# A helical minibinder against an Acidobacteriota response regulatory domain

The binder covers a largely nonpolar patch of target helices, bordered by an arginine, a serine, a threonine and a neighboring loop. This surface belongs to a response regulatory domain-containing protein from unclassified Acidobacteriota.

Target sequence: MGEGTRVAMVVPNLFLRVPVEAAVRSAGFSALSFADAQQAERSGCEVVIADLEALGGDPAGAVRGLVGGGKTVLAFGPHVQGEMLAAARAAGAVVLPRSVFLTRLPELLAAAVGRSAT

The binder is a 93-residue miniprotein that meets the patch with its first and third helices.

Starting sequence: GEEEEEDEELDFLFIIAQFIEAIVEELKEEAERAPPAERRRLLELHARLIRKSRQLRRAFRRGDRRAFFRDLRQFEEFARYVQAFLERRRRRR

Predicted structure:
């Protein structure tokens, strides 16, 4: 999965998408942007990075759909929305506050891609 | 409340700082490769982005919420232009 691995992104906010794309590319992967979770779910990408605020009125439900479809979901949101973060985590995503997500993204991507033994 | 609204504005400023850091690095890399005429244009885009960012911070500091969100929209519009410009250059290479 290291040779041109494709990482789906549901990060429509330009201000977040650009730095996330840069981090994905720096890790050696291809970043593919989608408008919503349904498009990311239908993609061939096994890893999805999602902005929880972009997933509509039920972010945890969107995460469950992605995880149920076999995707590894790396997600972020505002640190002040602890209930949303906790619900997405319970739905199966690896979730971090967005203030630290970019710093931790290289290790999260390595774990998601290199450790998909399950 | 007013505290939640100020937290929202600070959150946008943090996000914008992350965006600027990433796109400035890409603009720098492109400017190093570019012919002089294109380099000048790339540096102008960088300077305009920084000016719009400062305008946004000024609106925040004076507590003018209407100006802040107007300036945020203007910043976003210009940022889309810069990103589209950079994406087109990447595709040519």
């Amino acid at each position: 999965m290291g040779e041109g691995t494709r990482v789906a992104m549901v990060v429509p906010n330009l201000f977040l998408r650009v730095p996330v794309e840069a981090a994905v590319r720096s890790a050696g992967f291809s970043a593919l942007s989608f408008a919503d979770a349904q498009q990311a779910e239908r993609s061939g990408c096994e890893v999805v990075i999602a902005d929880l605020e972009a997933l509509g009125g039920d972010p945890a439900g969107a995460v469950r759909g992605l995880v149920g479809g076999g995707k590894t979901v790396l997600a972020f949101g505002p640190h002040v929305q602890g209930e949303m973060l906790a619900a997405a985590r319970a739905a199966g995503a690896v979730v971090l506050p967005r203030s630290v997500f970019l710093t931790r993204l290289p290790e999260l991507l390595a774990a998601a891609v290199g450790r998909s033994a399950t | 409340g007013e505290e939640e609204e100020e937290d929202e504005e600070l959150d946008f400023l943090f996000i914008i700082a992350q965006f600027i850091e990433a796109i400035v690095e890409e603009l720098k890399e492109e400017a190093e490769r570019a012919p002089p005429a294109e380099r000048r244009r790339l540096l102008e885009l960088h300077a305009r982005l920084i000016r719009k960012s400062r305008q946004l911070r000024r609106a925040f500091r004076r507590g003018d919420r209407r100006a802040f969100f107007r300036d945020l929209r203007q910043f976003e519009e210009f940022a889309r232009y810069v990103q589209a410009f950079l994406e087109r250059r990447r595709r040519r290479r």

All structures and effects on binding described here are computed, not measured. Each design is built from and compared with the parent sequence, meaning the best one so far.

## Helix 1 and the nonpolar patch

The first design, F19H, reduces predicted binding. In the parent sequence, Phe19 on helix 1 rests against the target's Leu14, Phe15 and Val18. Histidine is smaller and more polar, and probably suits these greasy neighbors less well, but the variant has no reliable placement to inspect. Phe19 stays.

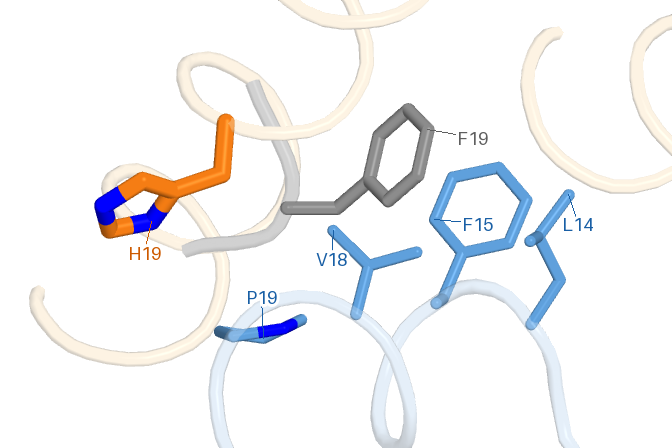
F19H beside target Leu14, Phe15, Val18 and Pro19, with the old side chain gray, the new one orange and target residues blue. These views use one predicted model apiece and draw its polar contacts as dashes; the discussion ignores those that don't recur across predictions.

The interface after Q18H is predicted to be more stable. Gln18 on binder helix 1 touches target Leu102, while histidine keeps that contact and also reaches target Pro19. Its flat ring may bridge the two better than a flexible amide does. Q18H joins the parent sequence.

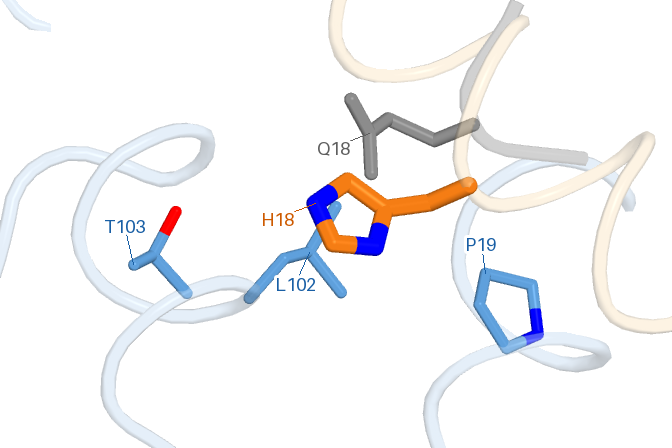
Q18H with target Pro19, Leu102 and Thr103.

## Around target Phe15, His79 and Ser99

The expected outcome of D7H with E76F is a large loss of target engagement. Beforehand, the binder's Asp7 on helix 1 meets His79 in the target loop, and its Glu76 on helix 3 lies against target Phe15. The variant cannot be placed with confidence, and neither substitution can be blamed alone. Both are dropped.

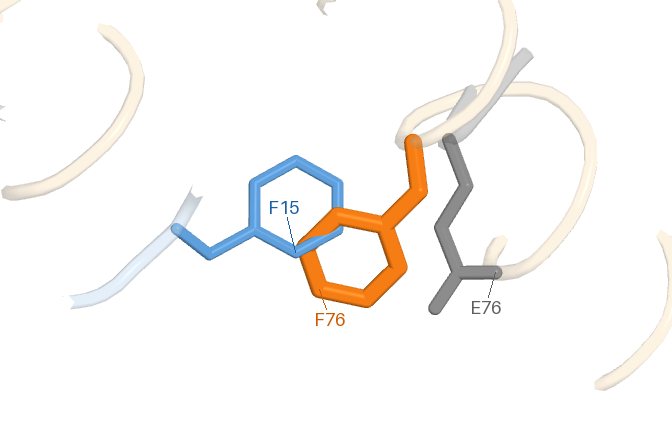
E76F near target Phe15, with the variant laid onto the earlier design's pose.

Together, F14Q and F19L make the binder a worse predicted partner for the target. They remove two rings from helix 1: Phe14, which covers target Ser99, and Phe19, which now touches target Leu14, Phe15, Val18 and Pro19. Lost packing is a reasonable guess, although the new arrangement is uncertain. The parent sequence stands.

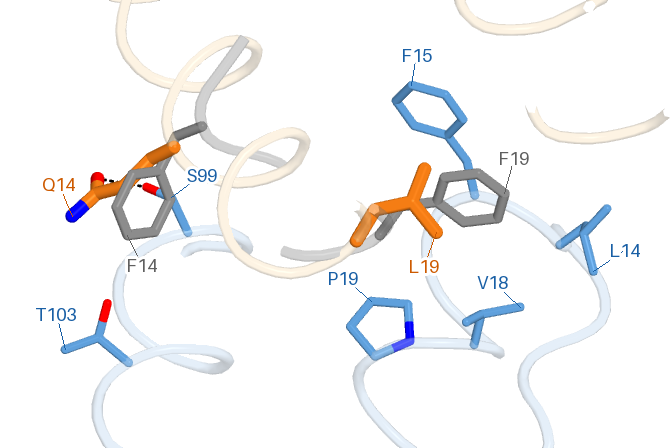
F19L and F14Q with target Leu14, Phe15, Val18, Pro19 and Ser99.

As for D7A, the binder ends up with about the same predicted binding as before. Alanine only grazes target His79, where aspartate made fuller contact, and binder Phe12 gains a contact with target Phe15. Either the loop contact matters little or the new one offsets it. The substitution is not kept.

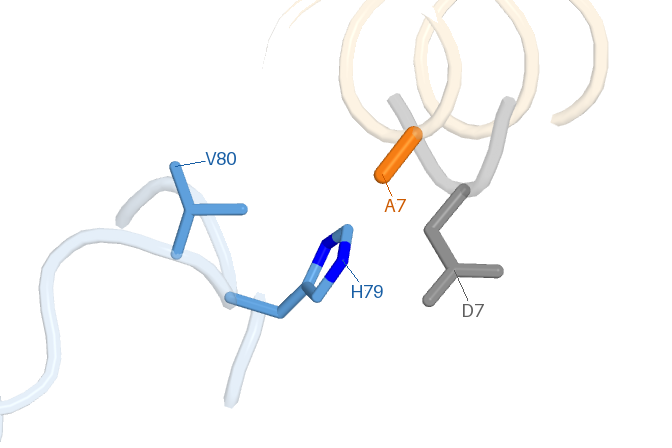
D7A beside target His79 and Val80.

Combining F14Y with E76D greatly reduces computed binding. One substitution adds a hydroxyl to the ring over target Ser99, and the other shortens the acidic side chain against target Phe15. Either could put a polar group somewhere unfavorable, but no dependable complex emerges to distinguish them. Neither is carried forward.

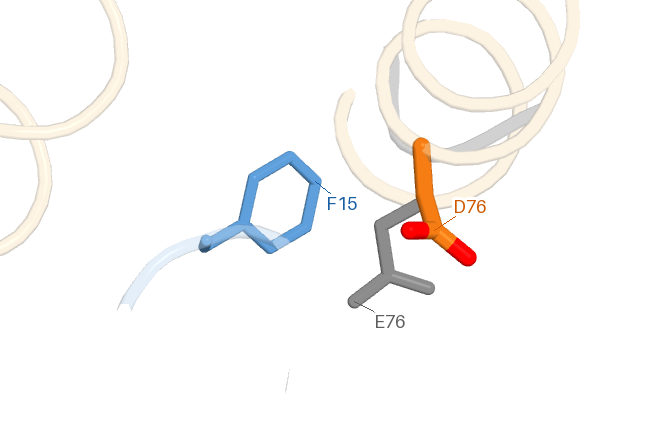
E76D near target Phe15, with the variant superimposed on the earlier design's pose.

With F19L alone, the modelled interface is far less stable, and the binder's position becomes uncertain. Leucine is still hydrophobic, so the contacts of binder Phe19 with target Leu14, Phe15, Val18 and Pro19 seem to depend on size and shape as well. The contacts do not explain why the loss is milder alongside F14Q. Phe19 is retained.

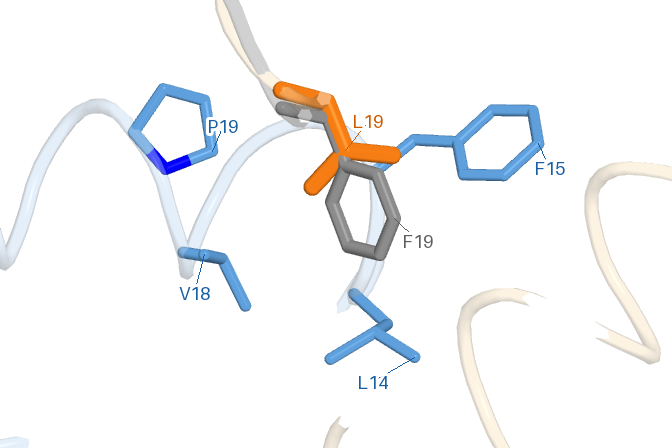
F19L among target Leu14, Phe15, Val18 and Pro19.

The predicted result of F19Y with E76M is a large loss of engagement. Both original binder residues touch target Phe15, and their replacements yield no trustworthy placement. Burying a tyrosine hydroxyl without a hydrogen-bond partner could be costly, though methionine may also contribute. The pair is discarded.

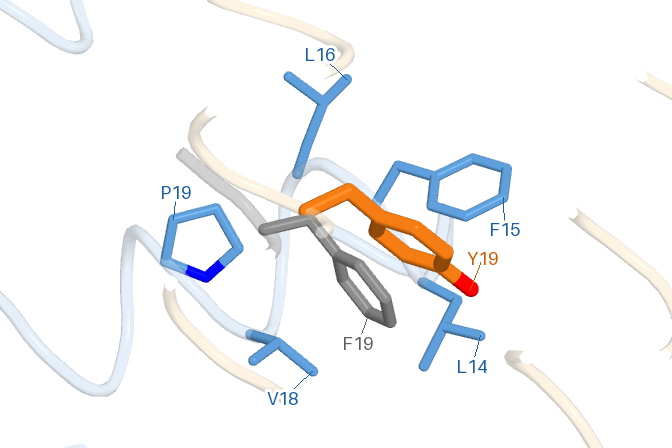
F19Y with target Leu14, Phe15, Leu16, Val18 and Pro19, the variant overlaid on the earlier design's pose.

F14Y and I15E together are expected to make the binder hold the target far less well. On helix 1, Phe14 meets target Ser99, while Ile15 nestles among target Phe15, Leu16, Arg98 and Leu102. Glutamate might pair with the arginine, but it would also bring charge into mostly nonpolar surroundings. That explanation is tentative, since two residues change and the new geometry is unreliable. Both are left behind.

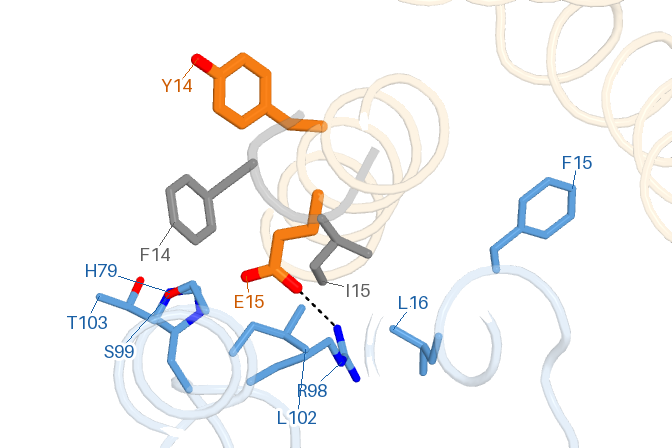
I15E and F14Y with target Phe15, Leu16, Arg98, Ser99 and Leu102.

## Helix 3 and the surroundings of target Arg98

With E76K and Q83I, both on helix 3, predicted binding ends up about where it was. Lysine preserves the contact with target Phe15, and isoleucine those with target Leu14 and Val18. However, the binder's Phe19 and Arg80 both lose touch with target Leu14. A neutral pair can conceal opposing effects, so this says little about either substitution. The parent sequence is unchanged.

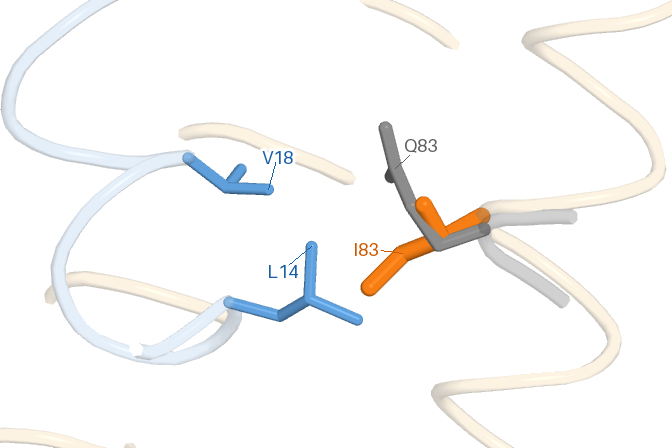
Q83I against target Leu14 and Val18.

The design carrying F12D and P35G improves predicted binding. Binder position 12, on helix 1, only brushes target Arg98 before and after, and position 35, in a binder loop, has no lasting target contact. Aspartate may complement the arginine's charge, or glycine may relax the loop, but the contacts do not settle which matters. Both enter the parent sequence.

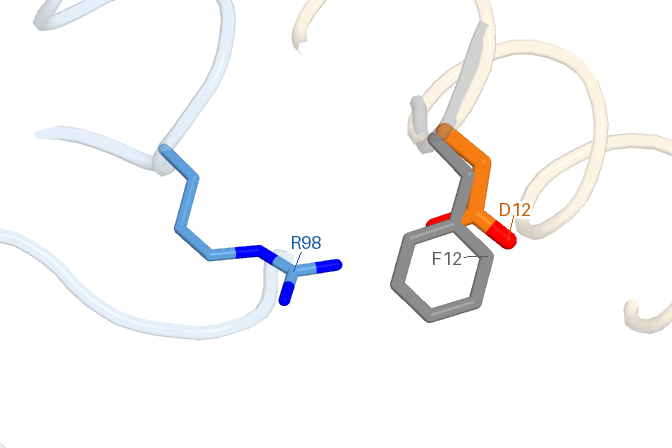
F12D near target Arg98.

After E8A and I15L on helix 1, the computed interface is less stable. Alanine gives up a faint contact with target Val80. Leucine keeps target Leu16 and Arg98 but loses target Phe15. Elsewhere, binder Phe19 leaves target Pro19 and binder Ile23 reaches target Val18. Leucine's different branching may shift how the helix sits, although E8A could share responsibility. Neither is kept.

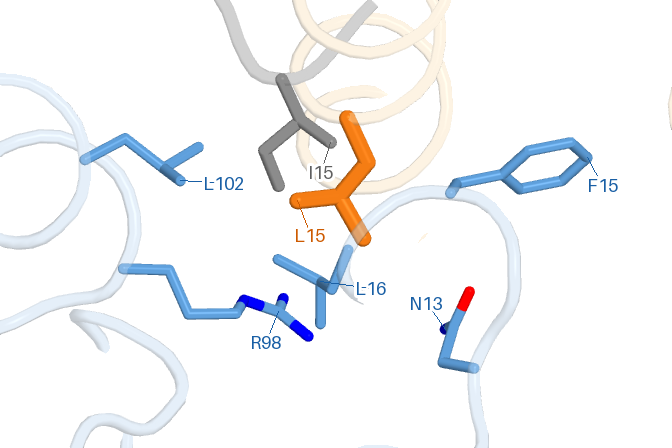
I15L among target Phe15, Leu16, Arg98 and Leu102.

The outcome of E76K alone is an improvement in predicted engagement. Lysine lies against target Phe15 as glutamate does, and binder His18 gains a contact with target Thr103. Lysine's long carbon chain and terminal positive charge can both suit an aromatic ring, which may explain the gain. Q83I may have masked this earlier, but the parent sequence has also changed since then. E76K is adopted.

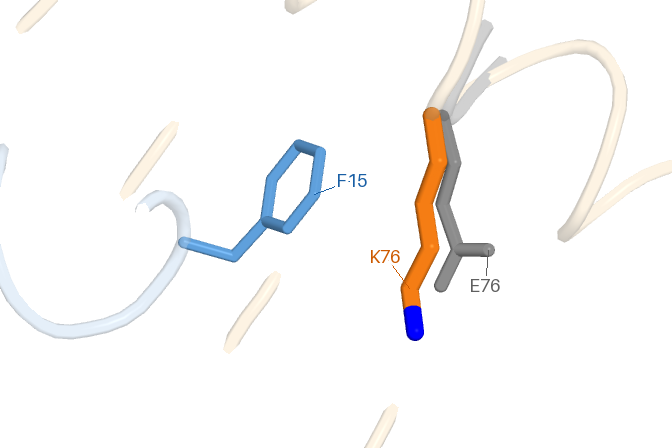
E76K beside target Phe15.

## Target Ser99, the rim and Phe15

F14L with L56I makes the binder a better predicted partner. The new leucine on helix 1 still touches target Ser99, while position 56 on binder helix 2 makes no consistent target contact either way. Binder Asp11 gains a hydrogen bond to the Ser99 backbone, and binder Ile15 now meets that serine too. A close approach of like charges, binder Arg90 and target Arg25, also disappears. The smaller leucine may let helix 1 settle closer, though its effect is not isolated. Both substitutions are carried forward.

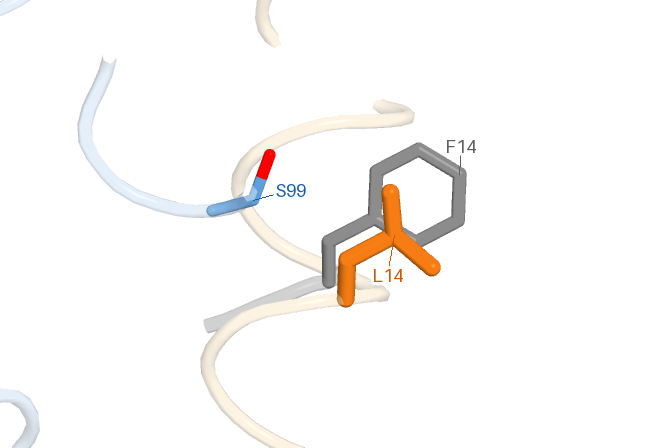
F14L next to target Ser99.

As for E26R, the binder is expected to bind about as well as before. Neither side chain at this helix 1 position keeps in contact with the target, which probably explains why reversing the charge matters so little. Glu26 stays.

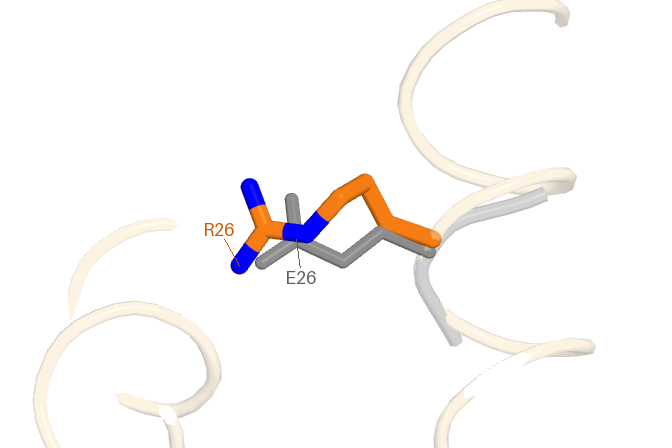
E26R, with no target residue close enough to draw.

Applied to the present parent sequence, D7A does essentially nothing to computed binding. The contact with target His79 is lost with no new one appearing, suggesting that it contributes little. The binder keeps Asp7.

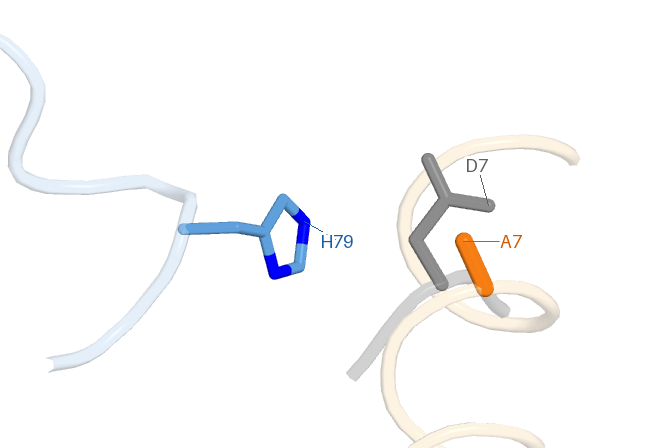
D7A near target His79.

The interface after K76L is predicted to be far less stable. Where lysine touches only target Phe15, leucine also reaches target Leu14 and Val18, and binder Glu4 picks up target Val80. Yet along helix 3, Ala79 loses target Phe15 and Arg80 loses target Leu14. Leucine may gain its contacts by unseating its neighbors, so a longer set of contacts need not mean a better fit. Lys76 is retained.

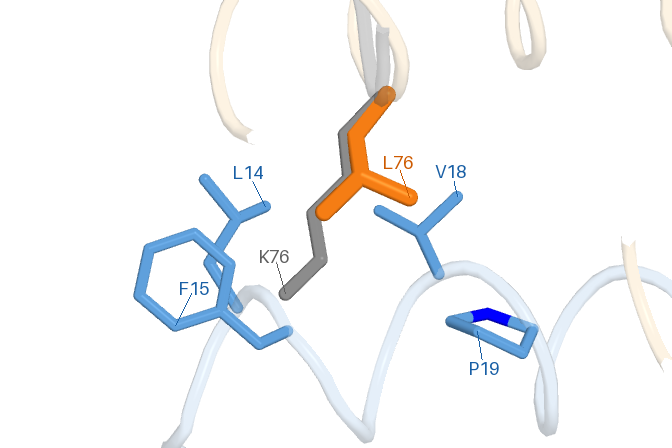
K76L with target Leu14, Phe15, Val18 and Pro19, the old binder laid onto the new pose.

For E21R with E25Q, the predicted outcome is no appreciable change in engagement. These helix 1 positions lack persistent target contacts before and after, so their shift toward positive charge probably goes largely unfelt at the interface. Neither is adopted.

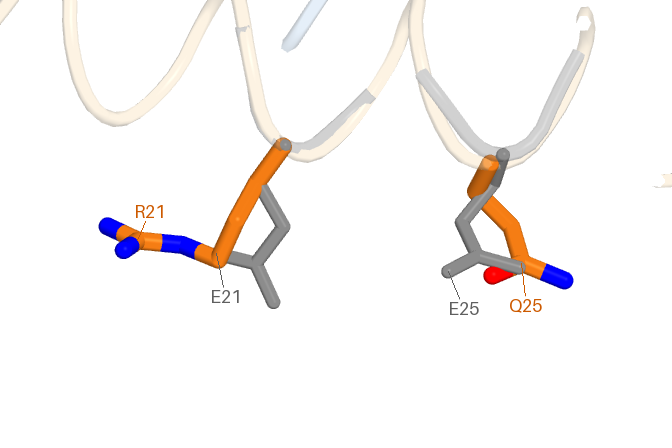
E21R and E25Q, with no target residue near enough to show.

## The interface as a whole

The best design carries F12D, F14L, Q18H, P35G, L56I and E76K. Its predicted binding is far better than that of the starting sequence, and its interface is modelled with confidence.

Final sequence: GEEEEEDEELDDLLIIAHFIEAIVEELKEEAERAGPAERRRLLELHARLIRKSRQIRRAFRRGDRRAFFRDLRQFKEFARYVQAFLERRRRRR

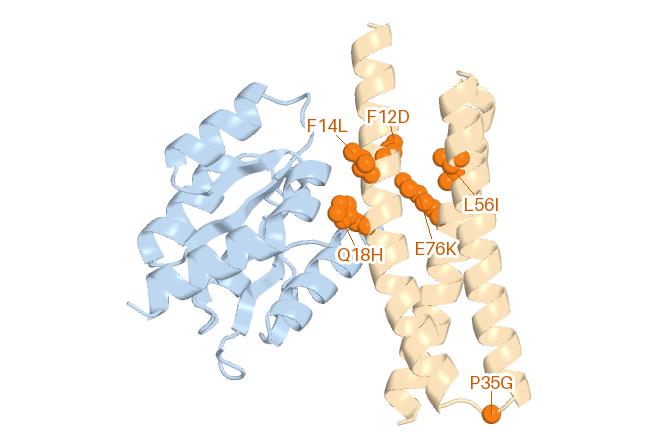
The final complex, with the target pale blue, the binder pale orange and side chains that differ from the start as orange spheres.

The predictions favor a closely fitted hydrophobic center on binder helix 1: phenylalanine at 19 over target Phe15, Val18 and Pro19, and isoleucine at 15 against target Leu16, Arg98, Ser99 and Leu102. Beside them, histidine at 18 spans target Pro19 and Leu102 and hydrogen-bonds to target Thr103. In the best model, binder Asp11 and Asp12 form salt bridges with target Arg98, and Asp11 hydrogen-bonds to target Ser99, which binder Leu14 also touches. Support for the binder's Asp12, Leu14 and Ile15 comes only from paired substitutions.

On helix 3, the predictions favor lysine at 76 against target Phe15, with binder Ala79, Arg80 and Gln83 together covering target Leu14, Phe15 and Val18. Binder positions 7, 21, 25 and 26 appear to allow some change. The clearest choices to avoid are histidine or leucine at binder position 19 and leucine at 76. Tyrosine at 14 or 19, glutamate or leucine at 15, and phenylalanine, methionine or aspartate at 76 also deserve caution, although their predicted losses occur only alongside another substitution.